Client: The target is a DUF1893 domain-containing protein from Vescimonas.

Target sequence: MTDLERAKEALTTIDCTCALCRDEEVRTTQLRGVAPLLSWLEEGLSGWSVADRVVGAGAAWLYTLLHPAMVYAPVMSRRATAILTQYGVPYTCDEVAESILNRTGTGLCPMEEATANAADPQQALAAIRQKVQELRAMSGR

Starting nanobody, numbered sequentially along the chain: DVQLQESGGGLVQAGGSLRLSCAASGSLSSMLQVGWWRQAPGKEREFVARILDYDYAILADSVKGRFTISIDSAENTLALQMNRLKPEDTAVYYCFAKLTGDYWGQGTQVTVSS

Predicted complex (target, then binder):
């Protein structure tokens, strides 16, 4: 099995939101949204094959900074695939969605909104970090 | 193996609302995808709405703005709130879940009269 195949298998056999594999070592997380990607950026992870439950534009921007060996998700947004292609991040998905919405389907995912005007990965990272702080402040007030 | 059981179908006047519910034997939040498909008489089964991960959803263009999909984690049920129903929404509605394979409920009939 390849590292990507191991990560994909972990995504369906372990209750996780995202799985990484490198040299047969598997890591998983139950953290939601972009939180695991931000944590792995701080850790300096690179070269891992990744299976993610879904990749929107926010996640895609962070993957341009994580330098993965390959990213798989069952569904990616159109904007996500454009970002990954532009920055040479290898990826595969089963389906491309024109838009990914919030959980009630009433509007865009917060990270899609936050990164809508980002022109490069560093602008996207700054916007994502600010949006995460805003969401935490709203829930923690 | 995941068991899915739909409820909430019925007859409703055009412009009315219905709420479909789907109970599952396994945790819905652990699935890669959960959602609703429908099949009208003589037509292919078609996509209605899906939740992809805790916070992400996609809906078919024909139902955007009228239908809302949600998971109640405490009850482990998937819901489809259908508003402003039209006769063309008449179909059998199937609960769907994806993990290693695709799992389908038996379906619930929704009939919208003009």
């Amino acid at each position: 099995m390849t590292d990507l195949e191991r990560a994909k298998e972990a995504l369906t056999t372990i209750d996780c939101t995202c799985a990484l594999c490198r040299d047969e070592e598997v890591r998983t997380t139950q953290l939601r949204g972009v939180a695991p990607l931000l944590s792995w950026l701080e850790e300096g992870l690179s070269g891992w094959s990744v299976a993610d439950r879904v990749v929107g534009a926010g996640a895609a921007w962070l993957y341009t900074l994580l330098h993965p060996a390959m990213v798989y998700a069952p569904v990616m947004s159109r904007r996500a695939t454009a970002i990954l292609t532009q920055y040479g991040v290898p990826y595969t998905c089963d389906e491309v969605a024109e838009s990914i919405l919030n959980r009630t389907g009433t509007g865009l995912c917060p990270m899609e909104e936050a990164t809508a005007n980002a022109a490069d990965p560093q602008q996207a990272l700054a916007a994502i970090r600010q949006k995460v702080q805003e969401l935490r402040a709203m829930s923690g007030r | 193996d995941v068991q899915l059981q739909e409820s909430g179908g019925g007859l409703v006047q055009a412009g009315g609302s219905l709420r479909l519910s789907c109970a599952a034997s396994g945790s819905l939040s652990s699935m890669l995808q959960v959602g609703w498909w429908r099949q009208a008489p003589g037509k292919e089964r078609e996509f209605v709405a899906r939740i992809l991960d805790y916070d992400y959803a996609i809906l078919a263009d024909s139902v955007k703005g009228r239908f809302t999909i949600s998971i109640d984690s405490a009850e482990n049920t998937l819901a489809l709130q259908m508003n402003r129903l039209k006769p063309e929404d008449t179909a059998v509605y199937y609960c769907f879940a994806k993990l290693t394979g695709d799992y389908w409920g038996q379906g619930t009939q929704v009939t919208v009269s003009s």

Consultant: Every structure and every effect on binding discussed here is a computer prediction rather than a measurement.

Client: Is the binder predicted to be worse after L52R than the starting design?

Consultant: Yes, it is predicted to bind far worse. The binder's Leu52, in CDR2, rests against the target's Val54 and Val75. With arginine there, no reliable arrangement of the complex emerges. A long, charged side chain is probably a poor match for this greasy patch.

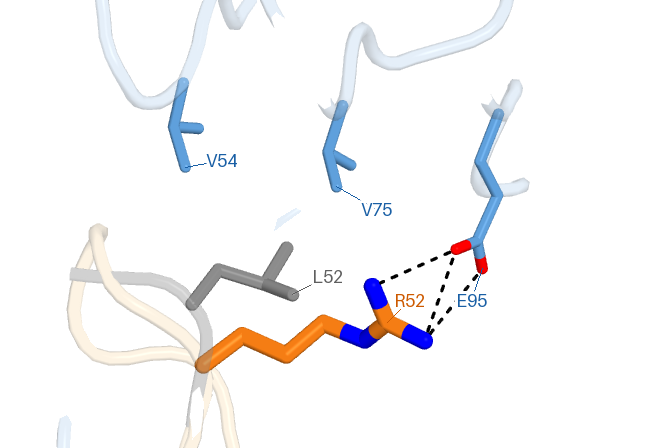
L52R beside target Val54, Val75 and Glu95, with the old side chain gray, the new one orange and target residues blue. The close-ups each come from a single predicted structure, whose polar contacts are dashed; the text counts only contacts that most of the models share.

Client: Does the T100R mutant outperform the starting design at binding?

Consultant: Yes, it is predicted to outperform it, and becomes the best design so far. The binder's Thr100, in CDR3, only grazes the target's Thr12. Arginine lies against that helix residue and hydrogen-bonds to it, so extra reach and a polar tip seem to help.

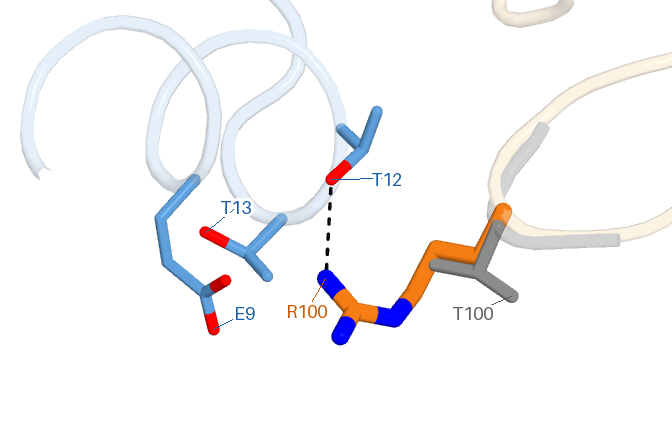
T100R with target Glu9, Thr12 and Thr13.

Client: With Arg100 kept, is the I58L mutant predicted to bind more strongly?

Consultant: Yes, it appears to bind more strongly, so Leu58 stays too. Isoleucine at this CDR2 position touches the target's Ala97. Leucine also reaches the target's Ile100, and the neighbouring binder Leu59 now meets target Leu101. Moving the branch farther from the backbone probably gives a closer nonpolar fit.

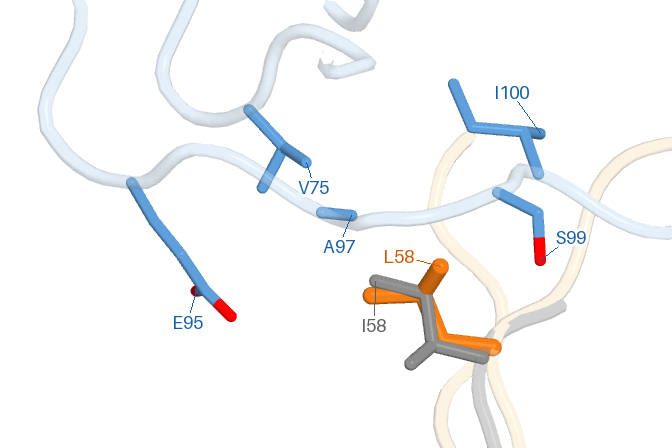
I58L with target Val75, Ala97 and Ile100.

Client: Is the binder worse after D53F than the best design so far?

Consultant: Yes, its predicted binding is much worse. The binder's Asp53, in CDR2, sits against the target's Arg53 and Val54. Phenylalanine keeps Arg53 but trades Val54 for Thr17. Elsewhere, binder Ile71 loses a backbone hydrogen bond to target Arg103, and binder Arg100 loses a salt bridge it had acquired with target Glu9. Removing a negative charge beside an arginine is a plausible cause.

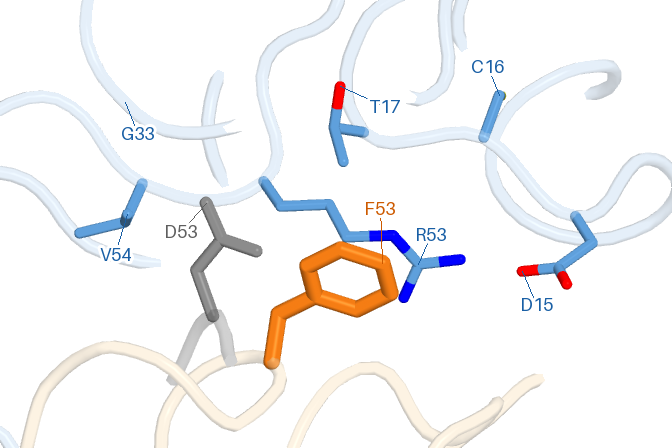
D53F with target Thr17, Arg53 and Val54.

Client: Does the D53Y mutant outperform the best design so far?

Consultant: No, it is predicted to underperform, though less severely than phenylalanine. Tyrosine retains the aspartate's contacts with target Arg53 and Val54, adds Thr17, and hydrogen-bonds to the backbone of Gly33. Its hydroxyl may partly compensate for the missing charge, but Asp53 stays.

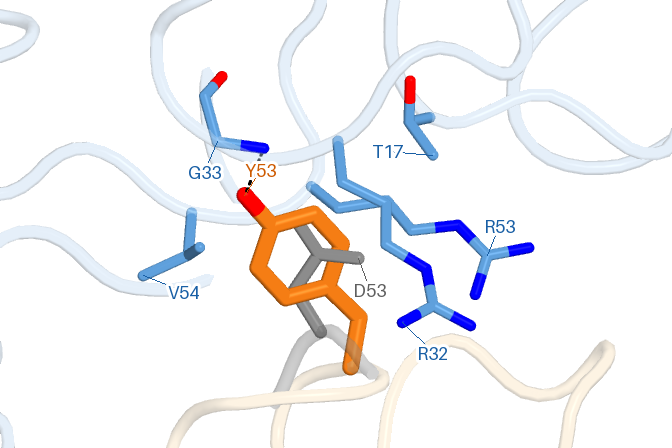
D53Y with target Thr17, Gly33, Arg53 and Val54.

Client: Is the L58N mutant predicted to bind more strongly?

Consultant: No, it appears to bind far more weakly. Asparagine gives up leucine's contacts with target Ala97 and Ile100 for a hydrogen bond to the backbone of Ser99. Binder Leu32 gains target Pro74, but the framework's Thr68 and Ile71 lose their hold on target Thr104 and Arg103. The two side chains are similar in size, which suggests that nonpolar character matters here.

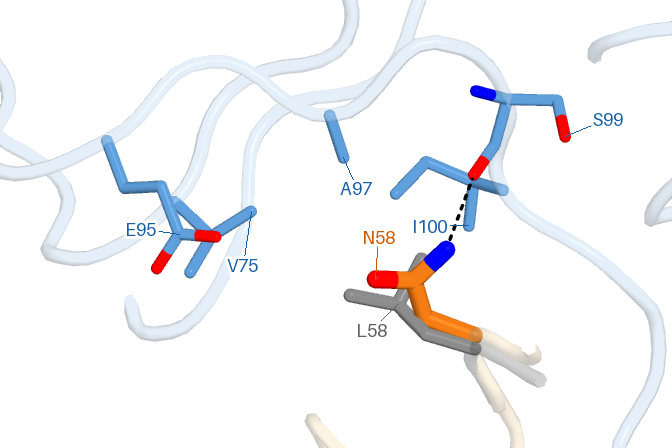
L58N with target Ala97, Ser99 and Ile100.

Client: Is the binder worse after L58F than the best design so far?

Consultant: Yes, it is expected to bind far worse. Where leucine nestles against target Ala97 and Ile100, phenylalanine leaves the placement of the whole binder uncertain. There are no trustworthy new contacts to inspect, but a broad, rigid ring may simply not fit.

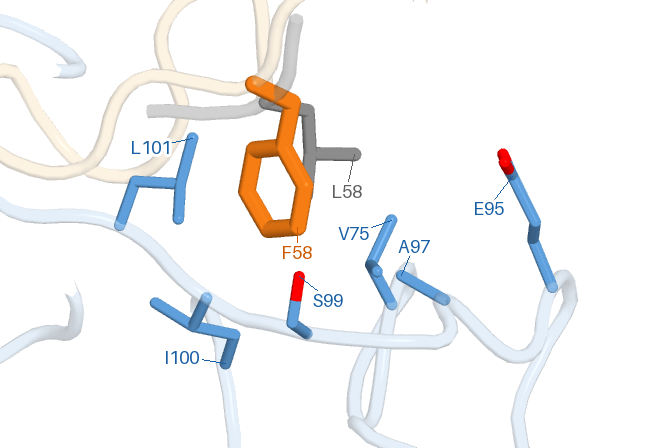
L58F with target Val75, Ala97 and Ile100.

Client: Does the L58M mutant outperform the best design so far?

Consultant: No, they are predicted to perform alike, and Leu58 is retained. Methionine keeps the contact with target Ala97 and loses Ile100, which the binder's Leu52 picks up instead. A flexible, nonpolar chain seems able to adapt to this spot.

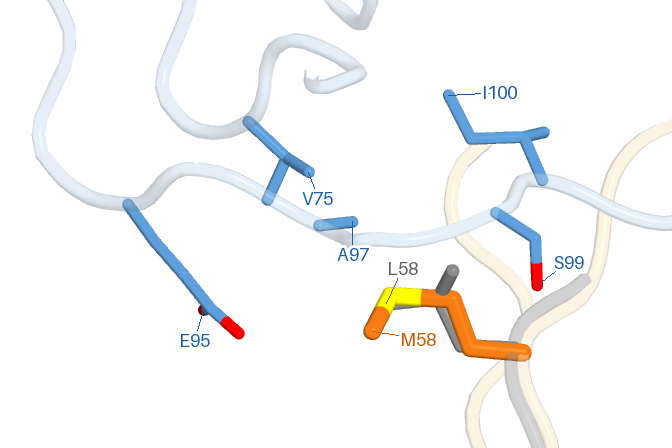
L58M with target Val75, Ala97 and Ile100.

Client: Is the D55W mutant predicted to bind more strongly?

Consultant: No, it appears comparable, so it is not carried forward. The binder's Asp55, in CDR2, forms a salt bridge with target Arg32 and a backbone-to-backbone hydrogen bond with Arg103. Tryptophan loses the bridge, keeps the backbone bond and leans against Arg103.

Elsewhere, binder Asp53 gains a salt bridge with target Arg53 and binder Leu59 meets Gly105, while binder Met31 and Ile71 lose backbone hydrogen bonds. The gains and losses may cancel, and the charge at position 55 looks dispensable.

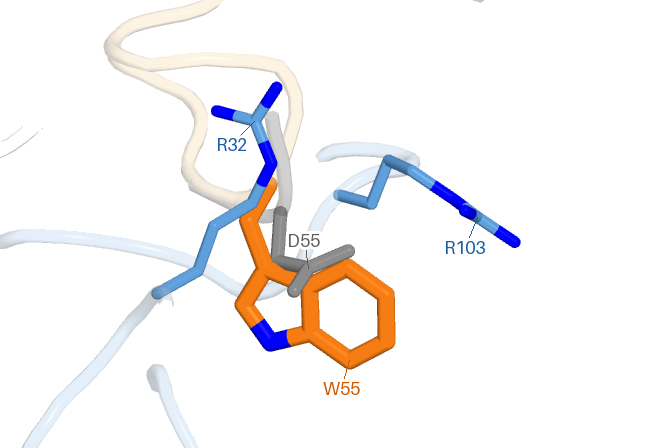
D55W with target Arg32 and Arg103.

Client: Is the binder worse after R100Y than the best design so far?

Consultant: Yes, it is predicted to bind worse. Tyrosine still touches target Thr12, but lacks arginine's hydrogen bond to it and the salt bridge with Glu9. Binder Thr68 also parts from target Thr104. Size alone, then, seems not to account for arginine's advantage; its polar end probably contributes.

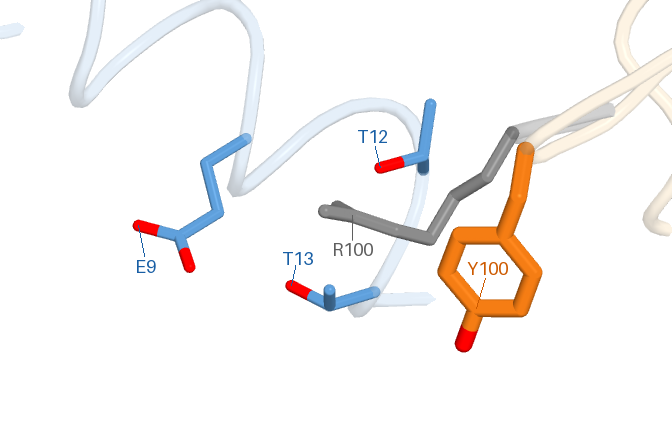
R100Y with target Glu9, Thr12 and Thr13.

Client: Does the L58Y mutant outperform the best design so far?

Consultant: No, it is predicted to underperform by a wide margin. As with phenylalanine, leucine's fit against target Ala97 and Ile100 gives way to a complex too uncertain to interpret. Together, these results suggest that the site has little room for an aromatic ring.

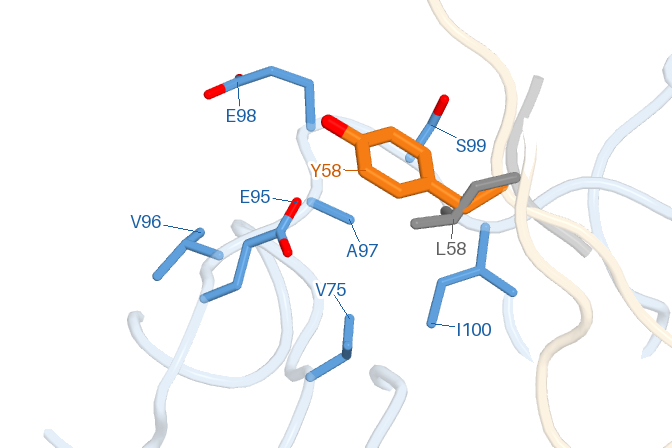
L58Y with target Glu95, Ala97 and Ile100.

Client: Is the D53L mutant predicted to bind more strongly?

Consultant: No, it appears to bind much more weakly. Like phenylalanine, leucine touches target Thr17 and Arg53 and loses Val54, although binder Asp55 gains some contact with Arg103. Since leucine has no ring, the likelier common problem is putting an uncharged, largely greasy group into arginine-rich surroundings.

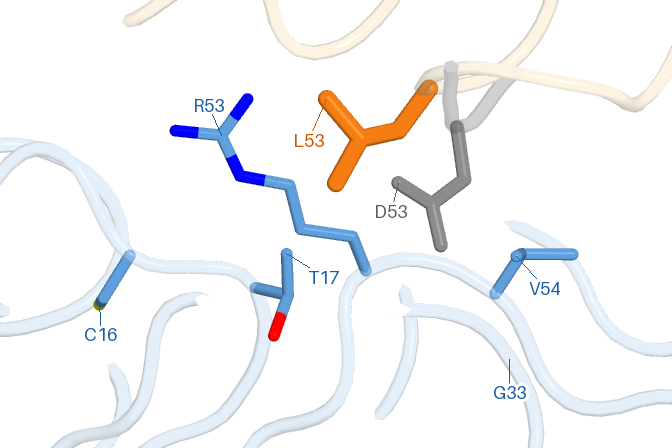
D53L with target Thr17, Arg53 and Val54.

Client: Is the binder worse after Y56F than the best design so far?

Consultant: No, it is predicted to bind about the same, and Tyr56 stays. This CDR2 tyrosine lies against the target's Ile100 and Cys109. Phenylalanine keeps both and also touches Val54, while binder Asp53 forms a salt bridge with target Arg53. The ring seems to do the work, with little help from the hydroxyl.

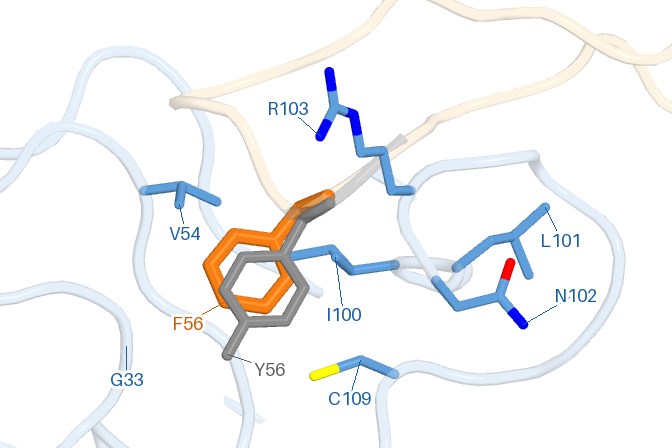
Y56F with target Val54, Ile100 and Cys109.

Client: Does the R50L mutant outperform the best design so far?

Consultant: No, its predicted binding falls far short. The binder's Arg50, in CDR2, makes a salt bridge with Glu95 on a target strand. Leucine is shorter and uncharged, so it cannot do the same, and the binder no longer finds a convincing position. That charge pair probably helps anchor it.

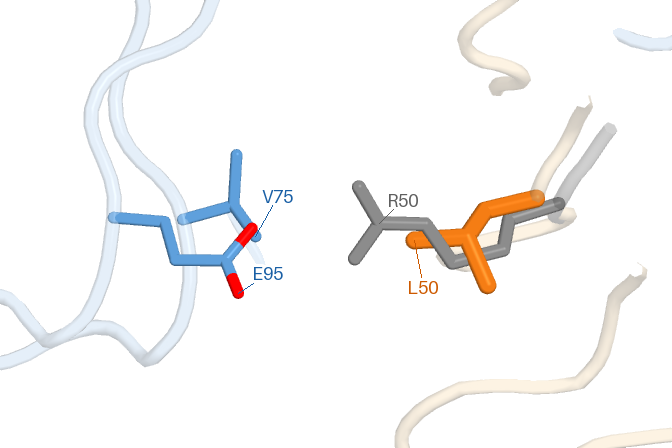
R50L with target Val75 and Glu95.

Client: Is the L52T mutant predicted to bind more strongly?

Consultant: No, it appears to bind far more weakly, again with no dependable picture of the complex. Threonine is shorter and more polar than leucine and presumably cannot cover target Val54 and Val75 as well. Taken with the arginine result, this points to a need for a medium-sized hydrophobic side chain.

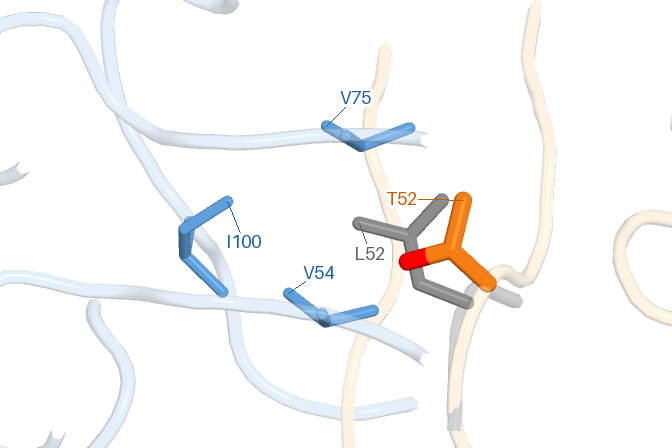
L52T with target Val54, Val75 and Ile100.

Client: Is the binder worse after L32W than the best design so far?

Consultant: Yes, it is expected to bind worse. The binder's Leu32, in CDR1, contacts target Leu11 and Arg53. Tryptophan adds Thr12 and Pro74, and binder Asp53 gains salt bridges with target Arg32 and Arg53, plus a backbone hydrogen bond to Arg32.

However, binder Ser29 and Met31 lose their backbone hydrogen bonds to target Arg53, and binder Tyr54 leaves Arg32. The large ring may gain its contacts by pushing its neighbours out of place.

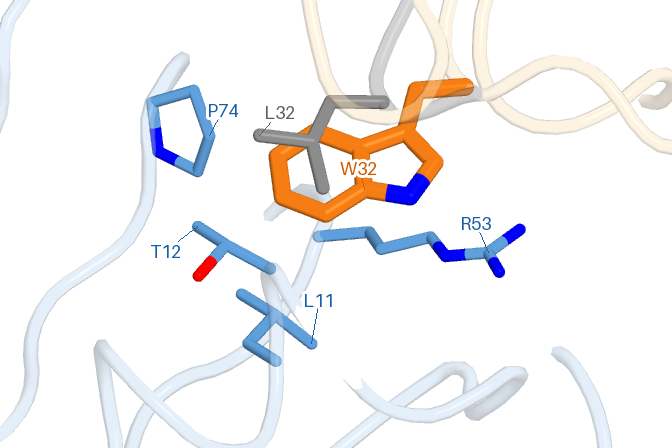
L32W with target Leu11, Thr12, Arg53 and Pro74.

Client: Does the A57V mutant outperform the best design so far?

Consultant: Yes, it is predicted to outperform it, so Val57 joins Leu58 and Arg100. At this CDR2 position, alanine and valine both make a backbone-to-backbone hydrogen bond with target Leu101 and touch Arg103. Binder Asp53 gains a salt bridge with target Arg53, but binder Thr68, Ile71 and Arg100 lose their links to Thr104, Arg103 and Glu9, respectively.

These contacts do not clearly explain the gain. Valine favors an extended backbone, which might steady the pairing with Leu101.

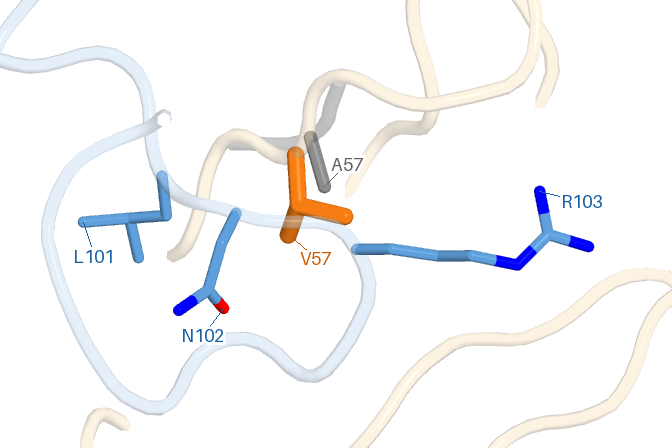
A57V with target Leu101, Asn102 and Arg103.

Client: Added to that design, is the D55S mutant predicted to bind more strongly?

Consultant: Yes, it appears to bind more strongly, and Ser55 is kept. Here Asp55 has both a salt bridge and a backbone hydrogen bond with target Arg103, whereas serine only brushes Arg32, Asn102 and Arg103. The gains lie nearby: binder Ser29 and Asp53 form backbone hydrogen bonds with target Arg32, and Asp53 adds a salt bridge to it.

A small, neutral residue may leave Arg32 freer to engage those partners. That would fit the tryptophan result, where the charge was also expendable but no such links to Arg32 formed.

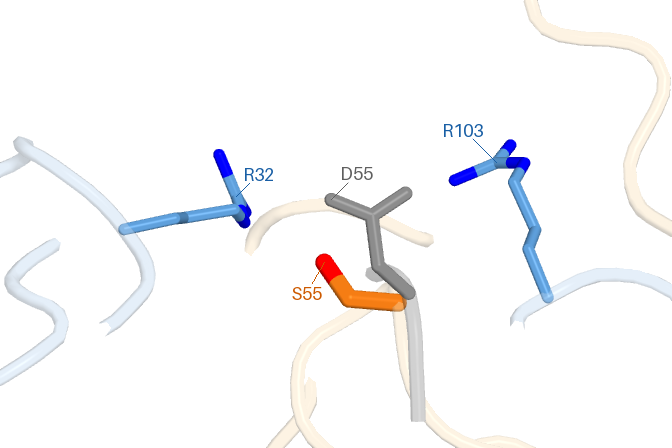
D55S with target Arg32 and Arg103.

Client: Which design comes out best overall?

Consultant: It is D55S+A57V+I58L+T100R, predicted to bind far better than the starting design, with a confidently modelled interface.

Its sequence is: DVQLQESGGGLVQAGGSLRLSCAASGSLSSMLQVGWWRQAPGKEREFVARILDYSYVLLADSVKGRFTISIDSAENTLALQMNRLKPEDTAVYYCFAKLRGDYWGQGTQVTVSS

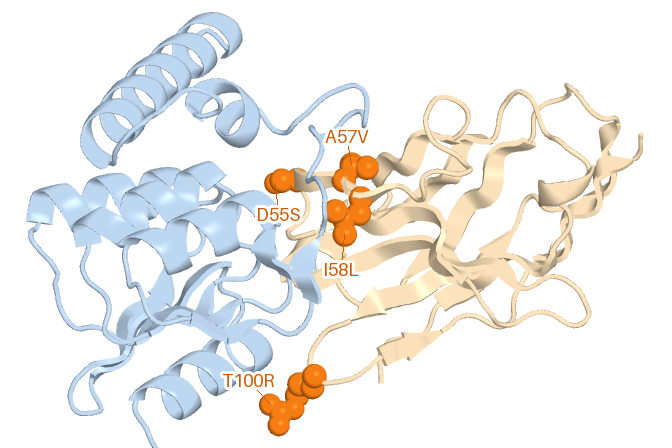
The whole final complex, with the target pale blue, the binder pale orange and the side chains that differ from the start as orange spheres.

Client: What does this target want from a binder?

Consultant: The predictions favor an interface carried mainly by CDR2, with a snug nonpolar centre. Binder Leu52 covers target Val54 and Val75, and leucine or methionine at 58 sits against Ala97. Tyrosine or phenylalanine at 56 meets Ile100 and Cys109. Valine is preferred to alanine at 57, where the backbone pairs with target Leu101.

Around that centre, they favor well-placed charges: binder Arg50 facing Glu95, and binder Asp53 engaging the target's Arg32 and Arg53, with a small, neutral serine at 55. In CDR1, Ser29 and Ser30 supply hydrogen bonds while Leu32 meets target Leu11. In CDR3, arginine suits position 100 beside target Thr12, although its polar links to Thr12 and Glu9 are absent from the final model.

They argue against removing the charge at 50 or 53, placing polar residues at 52 or 58, and putting bulky rings at 32, 58 or 100. Touching more of the target is no guarantee of better predicted binding, so judge each replacement by what happens to its neighbours as well.